Reading a small-protein interface on ferredoxin, one mutation at a time

Let's begin with a leucine. It sits on a helix of a bacterial ferredoxin, with its side chain out where a partner can reach it, and around it lie glycines, alanines and a few polar groups. Ferredoxins are small iron-sulfur proteins that carry electrons. The partner here was a designed minibinder of 81 residues.

The target, ferredoxin: MRVTVDRERCVGAGQCALNAPEVFDQDEDGIVTLLVREPEEADADGARAAGDLCPSGSITVHED

The starting binder: PSKEDIYEKMLKYATKNPKYGPIQKEILEVIFENLDDPEKVREKIEEVVEKYLKGPEERELIVANGLSMHINFLMLLKAAS

In silico complex, binder last:
Amino acid sequence: MRVTVDRERCVGAGQCALNAPEVFDQDEDGIVTLLVREPEEADADGARAAGDLCPSGSITVHED
Amino acid sequence: PSKEDIYEKMLKYATKNPKYGPIQKEILEVIFENLDDPEKVREKIEEVVEKYLKGPEERELIVANGLSMHINFLMLLKAAS
């Protein structure tokens, strides 16, 4: 699993960082930052949920 | 964590952005006051968004994001019970 973020699409709601703090954080303007590009299996469900909850397309989960 | 604890935690994250923080704060207040009434939450979120934003695409995005915050609040509350 690989995760990418598009900071320009982010509205700063912070739900990804709240739900998956090992994978995502917020900068000082609340915009998503990626901590781990290839999360381990333990964090995969949280990262997947963050992608599903983000309507802006800020978070993309790649399942190769 | 109580309902109030979840609200305060979500508020901390949702209010950091200078443009969208105030809008998202009002949306989260609507969610907190109406947790178990999703149609009322949607109606009130649309009212908040119309007050702050004029572009239809931006309005749709922020409404959709507000509905996602409602779902996430309920998920966090369920996990705490």

That leucine is L18 of the target. In the starting model, three binder side chains met it: M10 and Y13 from helix 1, and L76 from helix 4. Helix 4 also ran along target residues V11, Q15, L53, P55 and S56, helix 2 reached V11 and A13, and the loop after helix 1 sat near D29. The structures are computed, and so are the outcomes: "better" and "poorer" reflect a predicted interface, not a measured affinity. Each candidate was compared with the baseline, meaning the best design so far.

The first candidate carried the mutation Y13A, on binder helix 1. Predicted affinity hardly moved, and the baseline stayed as it was. The tyrosine had touched G14, A17, L18 and Q26 of the target, while its backbone hydrogen-bonded to Q26. Alanine kept that backbone bond and the contacts with G14 and L18. Perhaps the ring's extra contacts were worth little here, since removing them cost almost nothing.

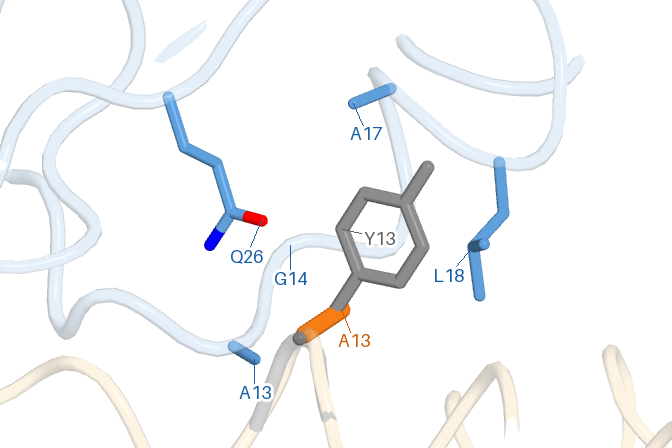
Close-up of Y13A, with the old side chain in gray, the new one in orange and target residues A13, G14, A17, L18 and Q26 in blue. Here and below, any dashes link polar atoms that lie close in one sampled model; only those that persist from model to model count as bonds in the text.

Next came L76I, on helix 4. It performed on a par with the baseline in silico, so L76 stayed. Leucine had rested against the target's L18, and isoleucine did the same. The two side chains are equally greasy and similar in size, which probably explains the tie.

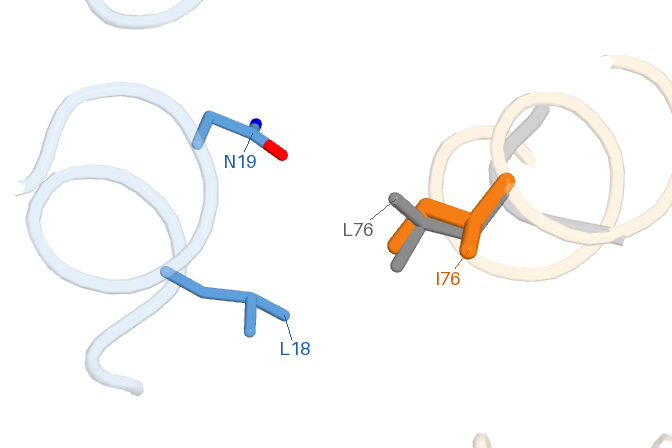
Close-up of L76I, with target residues L18 and N19.

The third candidate was N65Q, also on helix 4. It was a better predicted binder, and Q65 joined the baseline. Asparagine had made only marginal contact with the target's V11, A13 and P55; glutamine touched all three firmly. Nearby, binder Q24 gained a hydrogen bond to the backbone of G12, and S68 gained one to Q15, though L61 lost its contact with V11. The likely reason is reach: glutamine is one carbon longer, with the same polar end.

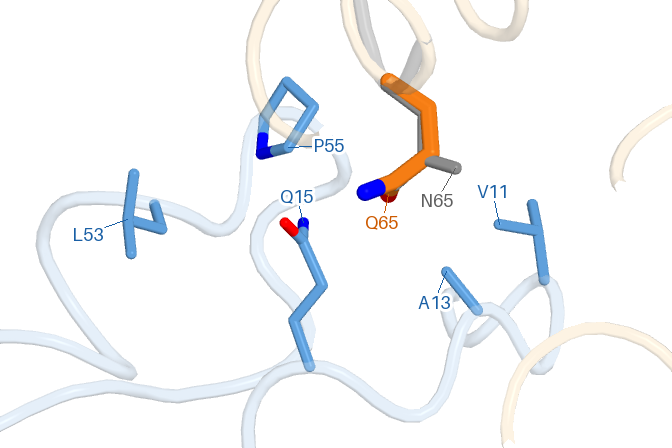
Close-up of N65Q, with target residues V11, A13, Q15, L53 and P55.

Then two mutations came together, A14E/Y20F, one on helix 1 and one on helix 2. This candidate was a far poorer predicted binder, and neither change was kept. In the baseline, A14 lay lightly against G12 and A13 of the target, and Y20 touched V11. The model did not place the double mutant reliably, so there are no new contacts to interpret. A bulky, charged glutamate beside small residues is a plausible culprit, but nothing here separates it from the loss of the tyrosine's hydroxyl.

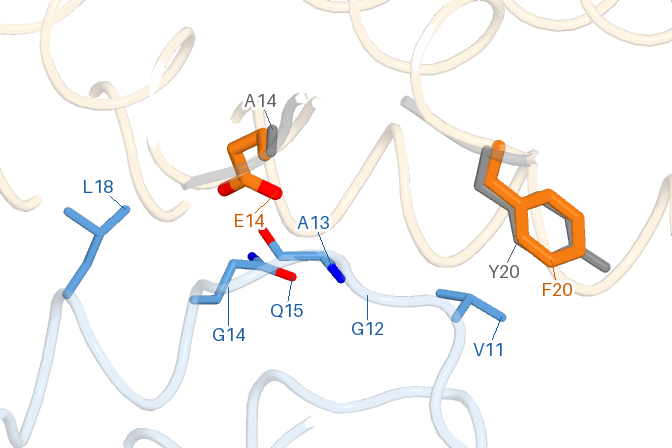
Close-up of A14E/Y20F, with target residues V11, G12, A13, G14, Q15 and L18.

Position 13 returned with Y13D. Predicted affinity fell, and the tyrosine stayed. Aspartate kept the backbone hydrogen bond to Q26, but its side chain met none of the residues the tyrosine had touched, and binder K16 lost its contact with Q26. Alanine had been tolerated here, so the missing ring alone doesn't account for the drop. The negative charge may, because this target is itself rich in acidic residues.

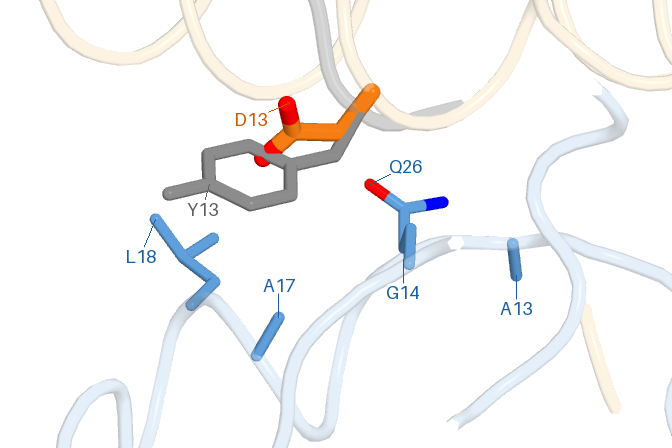
Close-up of Y13D, with target residues A13, G14, A17, L18 and Q26.

Q65R followed, testing the glutamine gained earlier. It underperformed badly in silico, and Q65 was retained. Oddly, the contacts looked richer: arginine still met V11, A13 and P55, and it added a hydrogen bond to the target's Q15. The contact list doesn't explain the fall. One possibility is that a larger, charged side chain pays more to leave water than it earns back here.

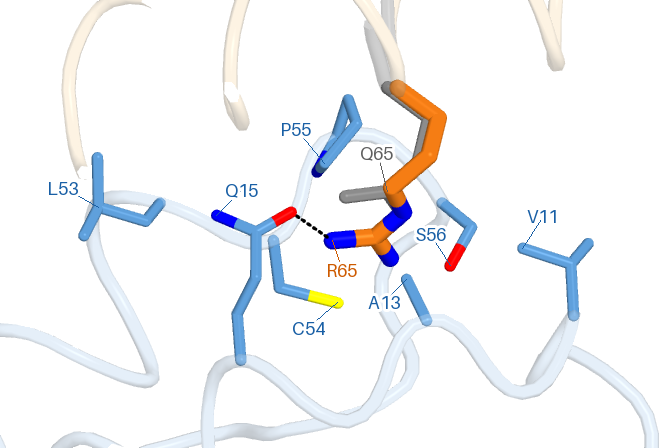
Close-up of Q65R, with target residues V11, A13, Q15, L53, C54, P55 and S56.

In the loop after helix 1, the mutation was P18K. The outcome was level with the baseline, which kept its proline. P18 had rested against the target's D29, whereas K18 made no lasting contact, and S68 lost its hydrogen bond to Q15. A lysine near an aspartate sounds promising, but this one formed no steady partnership, so its charge probably added little.

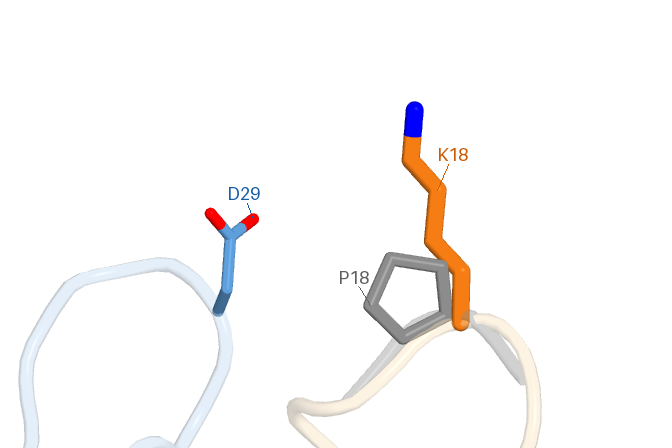
Close-up of P18K, with target residue D29.

Another pair came next, Y13K/G55D, with the second change in a loop. Predicted affinity rose, and both mutations entered the baseline. K13 touched G14, A17 and L18 and kept the backbone hydrogen bond to Q26, though its side chain no longer reached Q26. Position 55 had no steady target contact before or after. S68's hydrogen bond to Q15 was absent, while A14 now touched A13. A positive charge may suit this acidic target, but the two changes were never separated, so the credit stays shared.

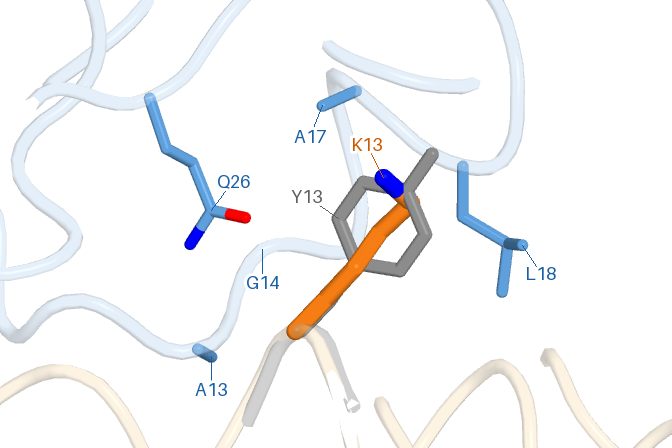
Close-up of Y13K, with target residues A13, G14, A17, L18 and Q26.

The mutation K16M, near the end of helix 1, left predicted affinity about where it was, and K16 remained. Lysine had touched Q26 and G30 of the target; methionine touched both and also E28. Both are long, flexible chains, which may be why one could stand in for the other.

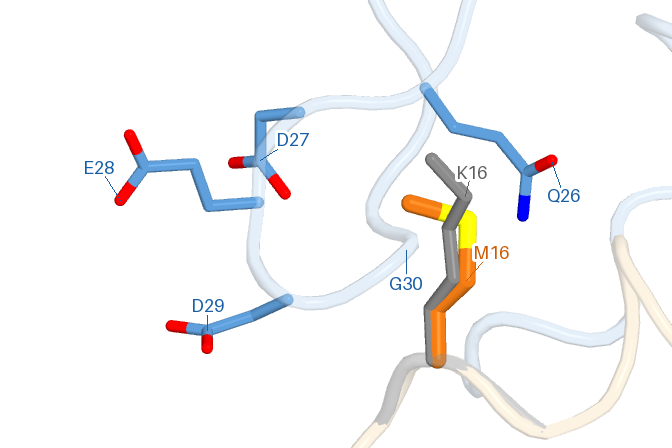
Close-up of K16M, with target residues Q26, D27, E28, D29 and G30.

K13Q put the new lysine to the test on its own. The candidate was a poorer predicted binder, so K13 stayed. Glutamine kept the backbone hydrogen bond to Q26 and the contact with L18, and its side chain gained Q26, but G14 and A17 were lost. Losing the positive charge, along with some of the contact, is a reasonable explanation.

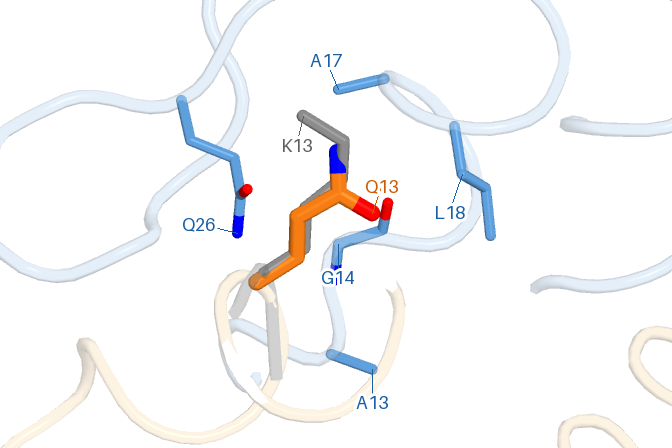
Close-up of K13Q, with target residues A13, G14, A17, L18 and Q26.

On helix 4, I71E swapped a greasy side chain for a charged one. In silico the two were nearly indistinguishable, and the baseline kept I71. Isoleucine had rested against the target's L53, and so did glutamate. This spot probably isn't buried enough to punish a charge.

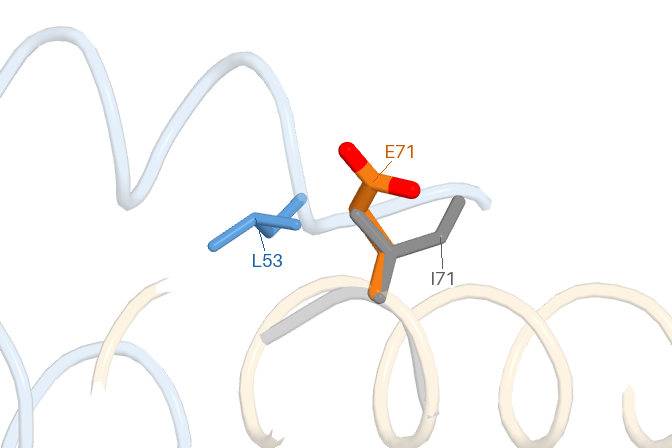
Close-up of I71E, with target residue L53.

L61A, also on helix 4, trimmed a leucine down to a stub. Predicted affinity fell, and L61 was kept. The leucine had touched S56 of the target; alanine touched nothing steadily, although S68 picked up a contact with P55. Lost greasy surface is the simplest reading.

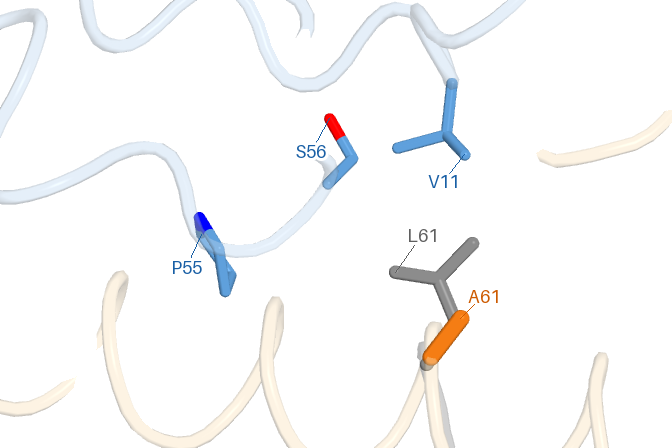
Close-up of L61A, with target residues V11, P55 and S56.

S68I made the opposite kind of change, from small and polar to larger and greasy. It was a far poorer predicted binder, and the serine stayed. S68's side chain had hydrogen-bonded to the backbone of L53. Isoleucine touched L53 and P55 instead, while its neighbors I71 and N72 both lost L53. An isoleucine cannot replace a side-chain hydrogen bond, and its bulk may have disturbed the neighbors.

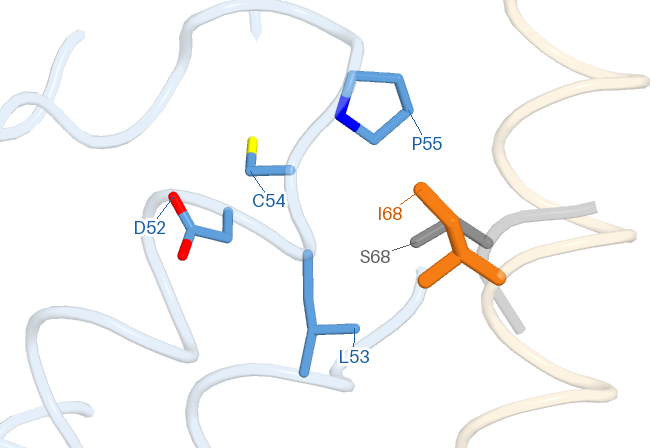
Close-up of S68I, with target residues D52, L53, C54 and P55.

Two more mutations arrived together, K13R/I62E, on helices 1 and 4. The candidate underperformed by a wide margin, and the baseline held. K13 had its contacts with G14, A17 and L18, and I62 touched V11. The double mutant's interface was not modelled reliably. Arginine keeps the positive charge, so a glutamate facing greasy V11 is the more obvious suspect, but the pair leaves that unproven.

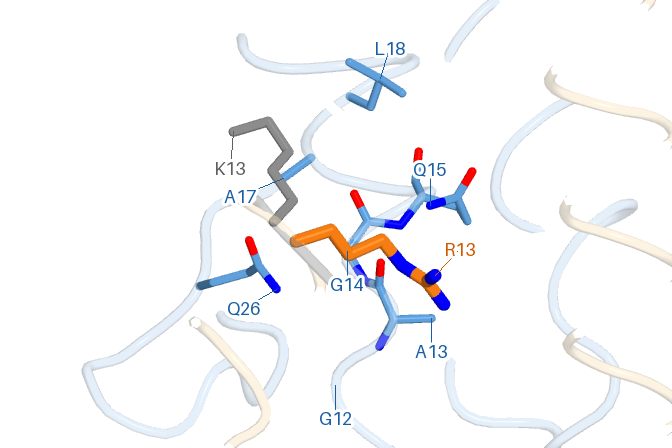
Close-up of K13R, laid onto the earlier design's pose, with target residues G12, A13, G14, Q15, A17, L18 and Q26.

K16Y revisited the end of helix 1. Predicted affinity dropped, and the lysine stayed. Tyrosine still touched Q26 and G30, but nearby K13 exchanged its contact with A17 for one with Q26. Methionine had been tolerated at this position, so lost charge alone is a weak explanation; the rigid, bulky ring may simply fit less well.

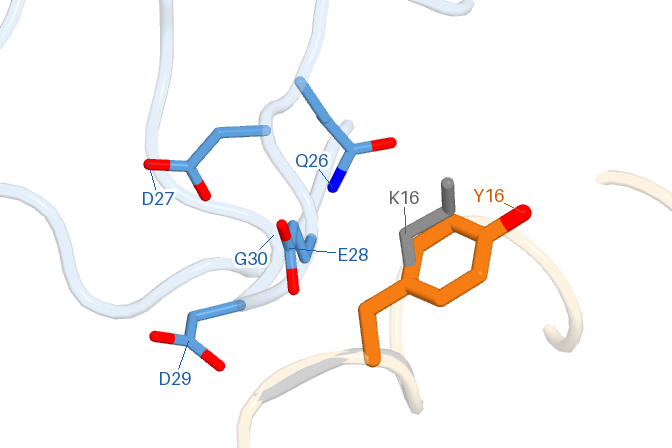
Close-up of K16Y, with target residues Q26, D27, E28, D29 and G30.

On helix 2, the mutation was Q24F. This candidate outperformed the baseline in silico, and F24 was carried forward. Glutamine had touched A13 and hydrogen-bonded to the backbone of G12. Phenylalanine gave up that bond but met both V11 and A13. S68 also gained contact with L53, while A14 lost A13. Here, greasy aromatic surface seems to have been worth more than one hydrogen bond.

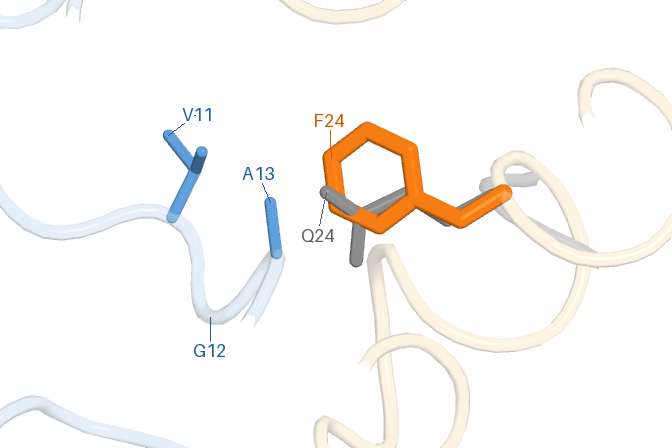
Close-up of Q24F, with target residues V11, G12 and A13.

That candidate was the best of the series, a far better predicted binder than the starting design, and it carries N65Q, Y13K, G55D and Q24F: PSKEDIYEKMLKKATKNPKYGPIFKEILEVIFENLDDPEKVREKIEEVVEKYLKDPEERELIVAQGLSMHINFLMLLKAAS

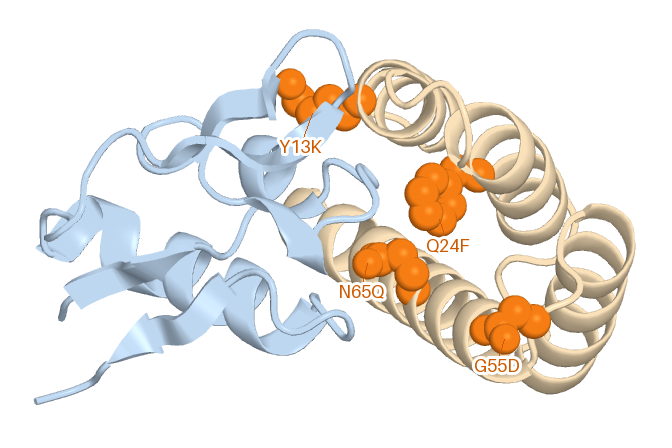
The whole final complex, with the target in pale blue, the binder in pale orange and the side chains that differ from the start as orange spheres.

So what does this target want from a binder? Around V11 and A13, the predictions favor an aromatic side chain at position 24 and a neutral, polar one with glutamine's reach at 65, where arginine did badly. Beside S56, they favor a full-sized greasy residue at 61. At 68, they favor a small side chain that can hydrogen-bond to the backbone of L53, and they disfavor greasy bulk. Near G14, A17 and L18, position 13 appears to prefer lysine to glutamine and to tolerate aspartate poorly, though lysine's own gain came alongside G55D. Position 16 accepts a flexible chain, lysine or methionine, more readily than tyrosine. Positions 18, 71 and 76 tolerated the single swaps tried, so they look like places to adjust other properties. The warnings about glutamate at 14 or 62 are softer, since each came with a second mutation, but introducing a negative charge against this surface looks like a risk to test alone.